# Changing an antibody Fv against a biotin/lipoyl-containing protein

The target is a biotin/lipoyl-containing protein from Mesorhizobium.

Target sequence: MRSTLKMPKVGDAVDEVVINDIQAKIGAKVVEGQTLFVVETDKSQVEIPAPFGGTVVEILIAVGDDVKTGAPTLVLEV

Starting Fv, with heavy chain (HC) and light chain (LC) each numbered sequentially: VH: EVQLVESGGGLVQPGGSLRLSCAASGFTFNDYFIHWVRQAPGKGLEWVASILPYDGSTSYADSVKGRFTISADTSKNTAYLQMNSLRAEDTAVYYCARVHLPDSEEVDISVAALGYWGQGTLVTVSS VL: DIQMTQSPSSLSASVGDRVTITCRASQSVKDYFAWYQQKPGKAPKLLIYSADTLESGVPSRFSGSRSGTDFTLTISSLQPEDFATYYCQQSIEYPWTFGQGTKVEIK

Folding the sequences together gives this model.
Amino acid sequence: MRSTLKMPKVGDAVDEVVINDIQAKIGAKVVEGQTLFVVETDKSQVEIPAPFGGTVVEILIAVGDDVKTGAPTLVLEV
Amino acid sequence: EVQLVESGGGLVQPGGSLRLSCAASGFTFNDYFIHWVRQAPGKGLEWVASILPYDGSTSYADSVKGRFTISADTSKNTAYLQMNSLRAEDTAVYYCARVHLPDSEEVDISVAALGYWGQGTLVTVSS
Amino acid sequence: DIQMTQSPSSLSASVGDRVTITCRASQSVKDYFAWYQQKPGKAPKLLIYSADTLESGVPSRFSGSRSGTDFTLTISSLQPEDFATYYCQQSIEYPWTFGQGTKVEIK
Repeated sequence: MRSTLKMPKVGDAVDEVVINDIQAKIGAKVVEGQTLFVVETDKSQVEIPAPFGGTVVEILIAVGDDVKTGAPTLVLEV
Repeated sequence: EVQLVESGGGLVQPGGSLRLSCAASGFTFNDYFIHWVRQAPGKGLEWVASILPYDGSTSYADSVKGRFTISADTSKNTAYLQMNSLRAEDTAVYYCARVHLPDSEEVDISVAALGYWGQGTLVTVSS
Repeated sequence: DIQMTQSPSSLSASVGDRVTITCRASQSVKDYFAWYQQKPGKAPKLLIYSADTLESGVPSRFSGSRSGTDFTLTISSLQPEDFATYYCQQSIEYPWTFGQGTKVEIK
């Protein structure tokens, strides 16, 4: 099964974040809790962890992108 | 089908030891934390310990640090909770649990909701 | 540690009533928050994750919401099978903590 992971709500007043770093790699296996990418808000950097294990099959974001809460980020095959 | 089956509960005297097992099937064992959550009779839920078999990282509640050890055997798809120096307040049903996997093509990244639970095993610590 | 305080500790209601259970976190847990239902002799069952998202197979009469550190579970029209104890839980940091539970009894 393929799951498209959506950008979580990073903070109550935060509707959009900037992608600072992408640690996930196409074809790589990730485990629950493993950092997928890092986002930047007005106040801080936030690591975004994998919600479950799987294989990265697509990355839909790039470093420097402005990404809204709920927008697709990457696809895992589980 | 994801399944978690606890075993090893029983009656033990204070100061004694037990080892609980959580046999897992239906998923890639290394990739997910296994959590132990306990419930004393008539009481609420208390998180006890967690392990990620992939790298062996562990976390413990303060109430059990130094007395309980969580471990995993990846060749058997089984997590263990070694309980030493048992006390009356450790009397509880012990559950093992794992994060849910939403049945959806689109998933919010927020995590650590426990969707898979075993049926529990009772540990009674009594003189 | 993050304390999760549920209110009320118990309640009685009639079939068809709207039931509201609240949970307050002692500090921000963002959306790393879940609701569970537990019936006697059974393991807890996940109802809601990410504060407001219904788990698959959970009836639509259940809903969750967040306002800051205050979380609410609502049952829009209570059914006999909803007699249970409900727990909230934060998962933003270890130790993971649960609320003390709210027992819902049917009149």

All structures and effects on binding described here were computed rather than measured.

Step 1. The first change, HC V99I, lengthened a CDR-H3 side chain that rested against target E32. Predicted binding was weaker, and the starting design remained the running best. The variant could not be placed reliably on the target, so its contacts are unknown; there may have been no room for an extra carbon.

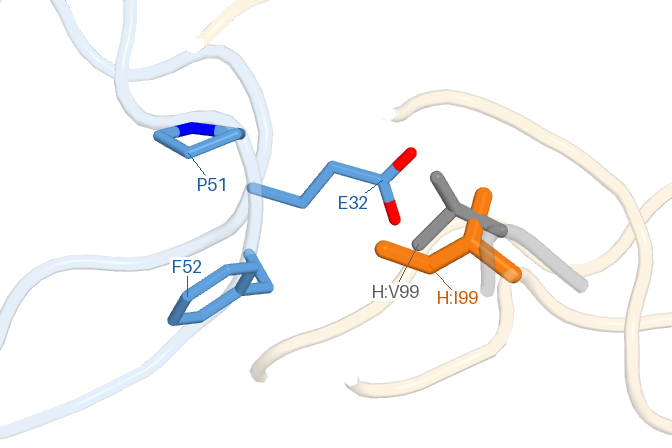
HC V99I near target E32, P51 and F52, with the old side chain gray, the new one orange and target residues blue. Each close-up shows one of several predicted models, with close polar atoms joined by dashes; the description keeps to bonds found in a majority of the models.

Step 2. LC K30Y replaced a CDR-L1 lysine that only grazed target V10. It was predicted to boost binding and became the running best. The tyrosine lay along target V10, G11 and D12, and covering more of that loop probably helped.

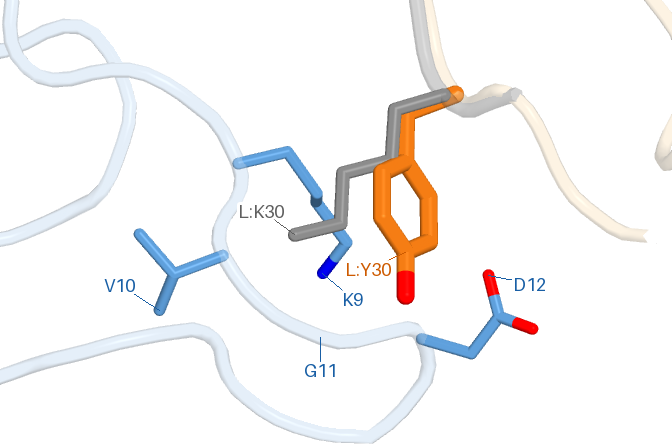
LC K30Y beside target K9, V10, G11 and D12, with the old binder laid onto the new pose.

Step 3. LC Y30R exchanged that ring and its hold on target V10 through D12 for a long, positive side chain. Predicted affinity was about the same, and tyrosine stayed. Arginine touched only V10, so the extent of contact does not explain the tie.

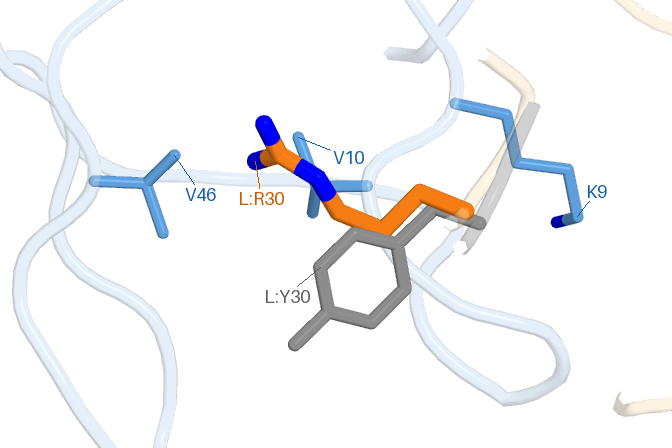
LC Y30R near target K9, V10 and V46, with the old binder laid onto the new pose.

Step 4. In CDR-H3, HC S104Y enlarged a serine whose backbone hydrogen-bonded to target S3. The variant came out level in the prediction and was not kept. Tyrosine merely brushed S3, while HC E106 gained contact with target T4, perhaps offsetting the lost bond.

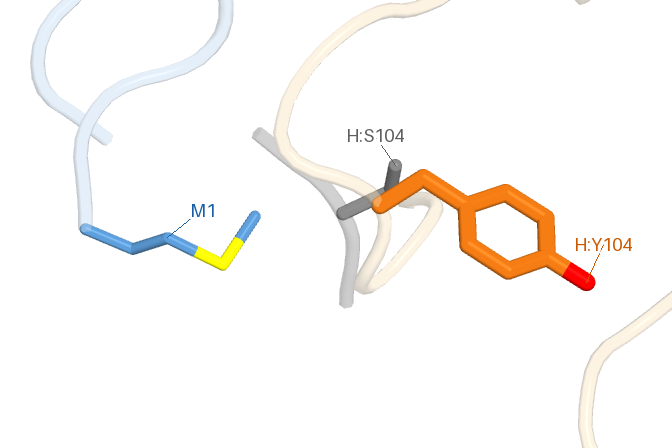
HC S104Y near target M1.

Step 5. HC Y54H put a smaller ring in place of a CDR-H2 tyrosine that leaned on target V31. Predicted binding hardly moved, and the running best stood. Histidine still met V31, suggesting that either ring could cover it, although HC V107 lost touch with target F52.

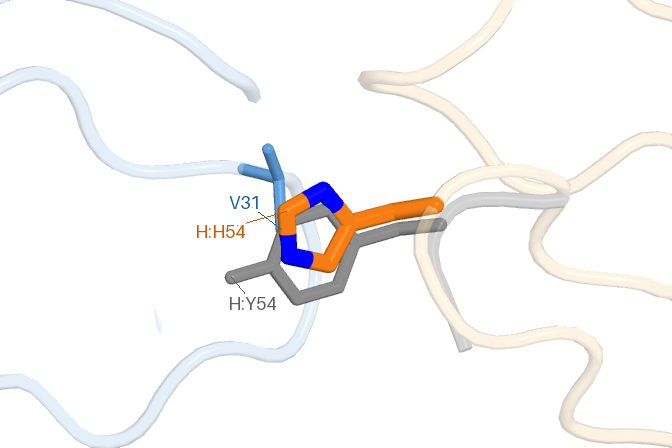
HC Y54H beside target V31.

Step 6. This step combined HC D31W, F33S and S104L. HC D31 had formed a salt bridge with target K29, touched target V31 and shared a backbone hydrogen bond with target E32. HC F33 had lain against E32 and bonded to it through the backbone, and HC S104 had bonded to target S3. Predicted affinity was far lower, and all three were discarded. No dependable pose emerged. Removing the salt bridge and the ring could both have hurt, but the effects cannot be separated.

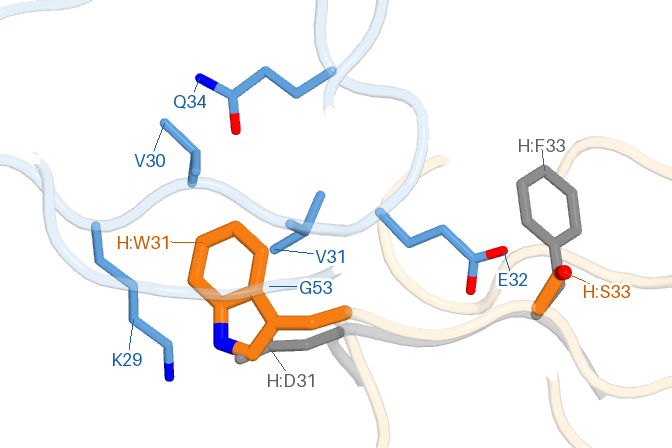
HC D31W and F33S near target K29, V31, E32 and Q34, with the variant laid onto the earlier design's pose.

Step 7. HC D31E lengthened the acid that paired with target K29 and also met target V31 and E32. The variant was an equally good predicted binder, and aspartate was retained. Glutamate preserved all those interactions, so the site appeared to accept either acid.

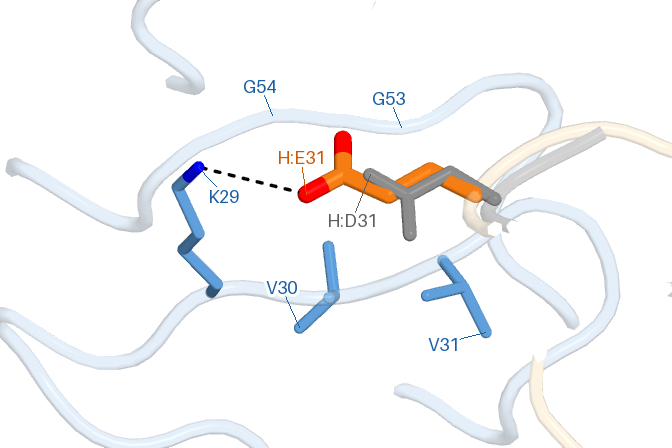
HC D31E near target K29, V30, V31 and G53.

Step 8. LC Y30L swapped the tyrosine lying along target V10, G11 and D12 for a branched aliphatic residue. Predicted binding was much stronger, making this the running best. Leucine kept those contacts and added target K9. Its compact, nonpolar shape probably fitted the loop more closely than lysine, arginine or tyrosine had.

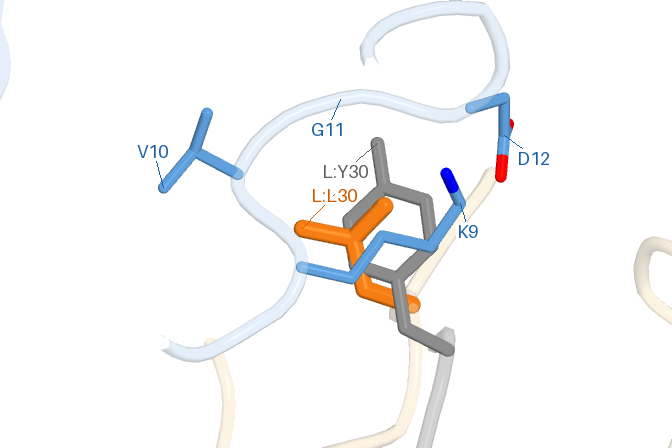
LC Y30L beside target K9, V10, G11 and D12.

Step 9. HC Y54S, HC D103E and LC L30F came together. The original residues had, respectively, covered target V31, skimmed target M1 and nestled against target K9 through D12. The trio came out far behind in the prediction and was dropped. Without a trustworthy pose, the contacts offered no explanation, and no single change could be blamed.

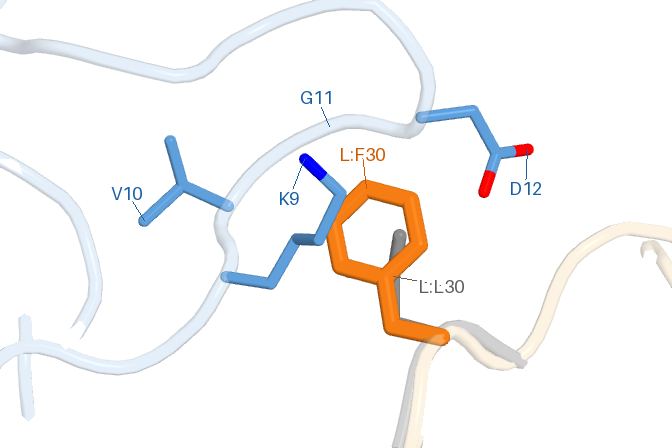
LC L30F near target K9, V10, G11 and D12, with the variant laid onto the earlier design's pose.

Step 10. HC D103E was then tried alone, extending the CDR-H3 aspartate that skimmed target M1. It was predicted to diminish binding, though less than the trio had, and was set aside. Glutamate found no stable partner, and HC L101 lost contact with target V78. The longer side chain may have disturbed this part of the binder's loop.

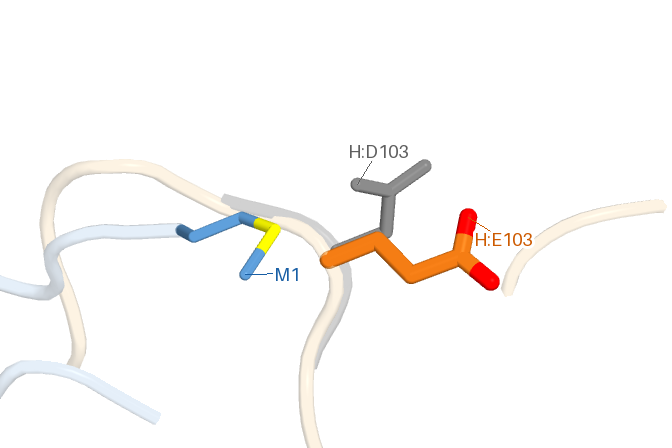
HC D103E near target M1.

Step 11. HC H35R altered a CDR-H1 histidine that had no lasting contact with the target. Predicted affinity was higher, and the variant took over as the running best. Arginine reached target E32 and formed a salt bridge. That charge pair apparently outweighed losing both the contact of HC Y32 with E32 and the backbone bond from HC S104 to target S3.

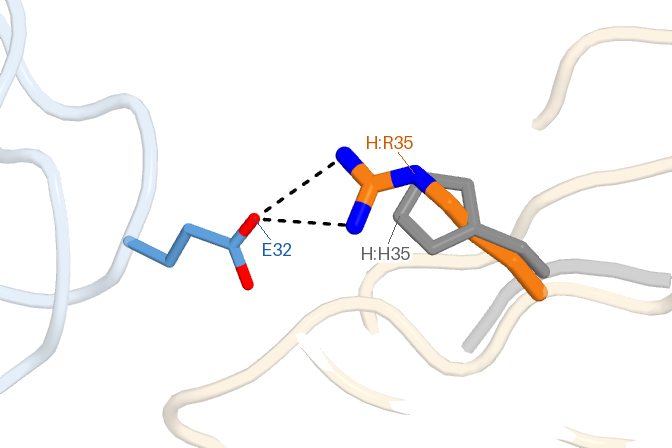
HC H35R beside target E32.

Step 12. HC I109W enlarged a CDR-H3 residue seated among target L5, K6, P8, F37, I48 and P51, with a backbone hydrogen bond to K6. The result was a far poorer predicted binder, so isoleucine stayed. Tryptophan added contacts with target L36 and P49, including a hydrogen bond to the P49 backbone, and nearby HC S104 and V107 gained contacts too. However, position 109 lost K6 entirely. The large ring probably pushed the binder's backbone away from that target strand, a cost the extra contacts could not repay.

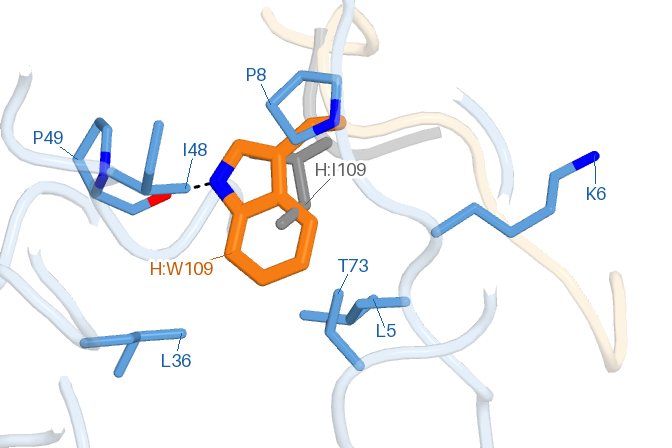
HC I109W among target L5, K6, P8, L36, I48 and P49.

Step 13. This step joined HC E105K, HC D108W and LC E93D. HC E105 had shared a backbone hydrogen bond with target T4, HC D108 had only skirted target K6, M7 and P8, and LC E93 in CDR-L3 had no steady partner. The combination came out ahead in the prediction, and all three entered the running best. HC K105 kept the backbone bond, LC D93 stayed out of contact, and HC W108 spread across target K6, M7, P8, T69 and G70. Burying that surface was a plausible source of the gain, but no change was tested alone.

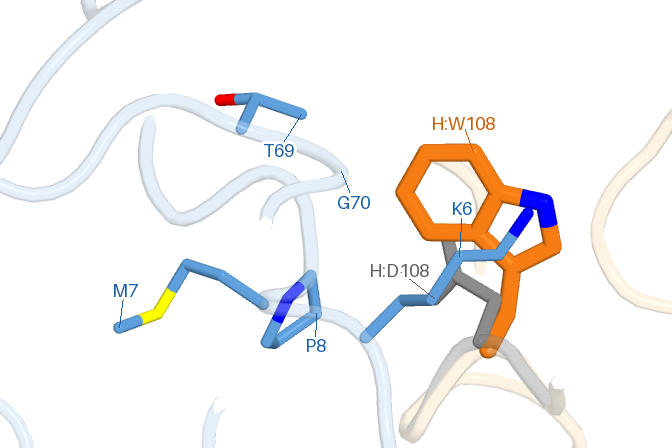
HC D108W beside target K6, M7, P8, T69 and G70.

Step 14. HC F33G removed the CDR-H1 ring that lay against target E32, at a position whose backbone also bonded to that residue. Predicted binding was weaker, and the change was rejected. The backbone bond survived, and HC P53 and Y54 picked up target V31 and Q34, respectively. But the ring's contact was gone, HC Y32 let go of target G53, and HC E106 left target K6. The phenylalanine may have both covered E32 and steadied its own loop.

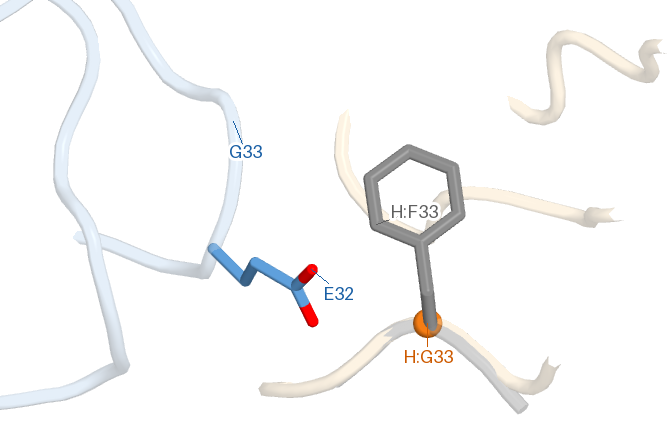
HC F33G near target E32 and G33.

Step 15. HC L101F, HC V107Y and LC D31Y introduced aromatic rings. HC L101 had touched target F52 and V78, HC V107 had met F52 while pairing its backbone with target T4 and K6, and LC D31 had grazed target K9. Together they were predicted to diminish binding sharply, and none was kept. HC Y107 held its bonds and added target L5 and P51, and LC Y31 settled against K9. Meanwhile, HC F101 and V111 lost F52, and HC I109 lost P51. Crowding around those two target residues was a possible cause, though no single change was isolated.

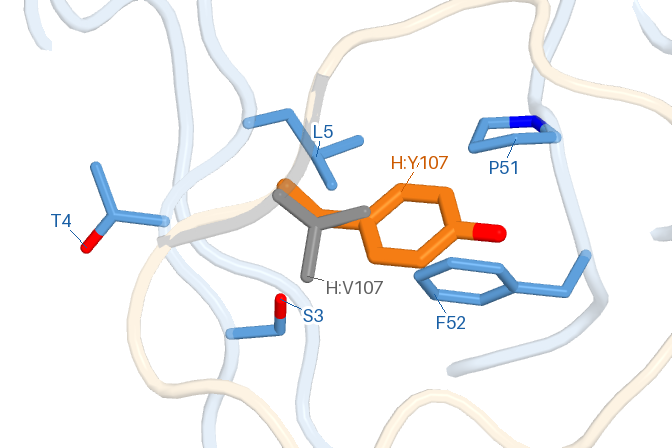
HC V107Y near target S3, T4, L5, P51 and F52.

Step 16. LC L30D put an acid in place of the leucine lining target K9 through D12. Predicted affinity was lower, so leucine remained. Aspartate rested only against K9 and brought its negative charge close to D12. Repulsion and reduced nonpolar contact probably both contributed.

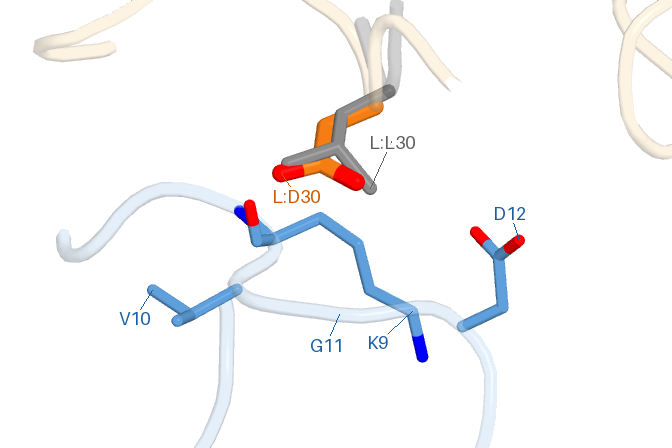
LC L30D beside target K9, V10, G11 and D12.

Step 17. HC Y32L, HC S104G and LC S28Q were made together. HC Y32 had lain against target F52 and G53 and hydrogen-bonded to the G53 backbone. HC S104 had lightly touched target M1 through S3, and LC S28 had hydrogen-bonded to target D12. Predicted binding was much weaker, leaving the running best in place. HC L32, HC G104 and LC Q28 only brushed target G53, S3 and V10, respectively. HC P102 also lost F52 and LC L30 lost D12, although LC Y32 gained target P8. Losing hydrogen bonds in both chains may have loosened the fit.

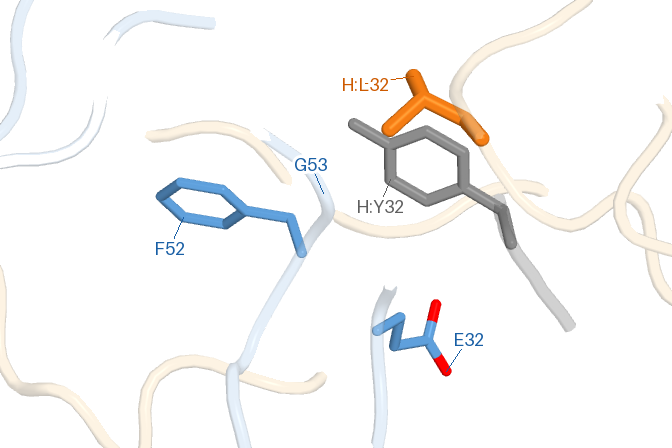
HC Y32L near target E32, F52 and G53.

Step 18. HC S104G was tried by itself, trimming the serine that sat lightly against target M1, R2 and S3. It came out behind in the prediction, by less than the previous combination, and was not adopted. Glycine kept only a faint contact with S3. Since tyrosine had been tolerated here earlier, the cost may have come from glycine making the loop more flexible.

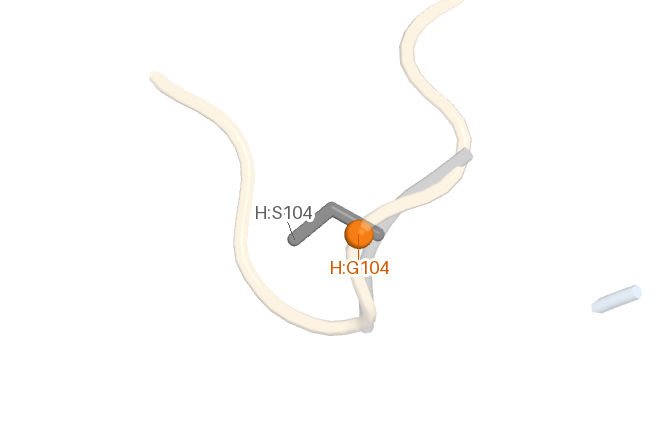
Close-up of HC S104G, with no target residue near enough to be drawn.

The best design overall was the one from step 13, a far better predicted binder than the start, with a confidently modelled interface. It carried HC H35R, E105K and D108W, together with LC K30L and E93D.

Final sequence: VH: EVQLVESGGGLVQPGGSLRLSCAASGFTFNDYFIRWVRQAPGKGLEWVASILPYDGSTSYADSVKGRFTISADTSKNTAYLQMNSLRAEDTAVYYCARVHLPDSKEVWISVAALGYWGQGTLVTVSS VL: DIQMTQSPSSLSASVGDRVTITCRASQSVLDYFAWYQQKPGKAPKLLIYSADTLESGVPSRFSGSRSGTDFTLTISSLQPEDFATYYCQQSIDYPWTFGQGTKVEIK

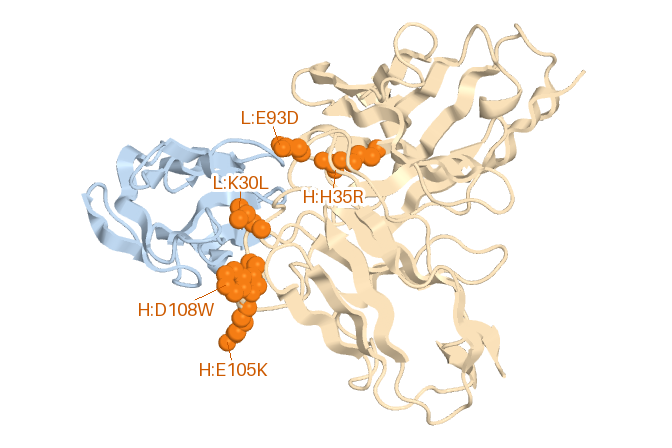
The whole final complex, with the target pale blue, the binder pale orange and side chains that differ from the start as orange spheres.

The predictions favored a CDR-H3 whose backbone, at HC 105, 107 and 109, paired with target T4 and K6. Isoleucine at HC 109 suited the nonpolar patch around target L5, F37 and I48, while HC L101, P102, V107 and V111 gathered around target F52. Tryptophan at HC 108 covered adjoining surface, though its individual value remained untested.

Around target E32, the predictions favored arginine at HC 35, phenylalanine at HC 33 and valine at HC 99. Either acid at HC 31 could pair with target K29, either tyrosine or histidine at HC 54 could cover target V31, and HC Y32 held target G53. On the target's K9 to D12 loop, leucine was the preferred residue tried at LC 30, with LC S28 and framework LC R66 supplying polar partners for D12.

The predictions argued against extra bulk at HC 99 or 109, glycine at HC 33 or 104, a longer acid at HC 103, and aspartate at LC 30. Added contact did not pay off in the models when it displaced interactions already holding the interface together.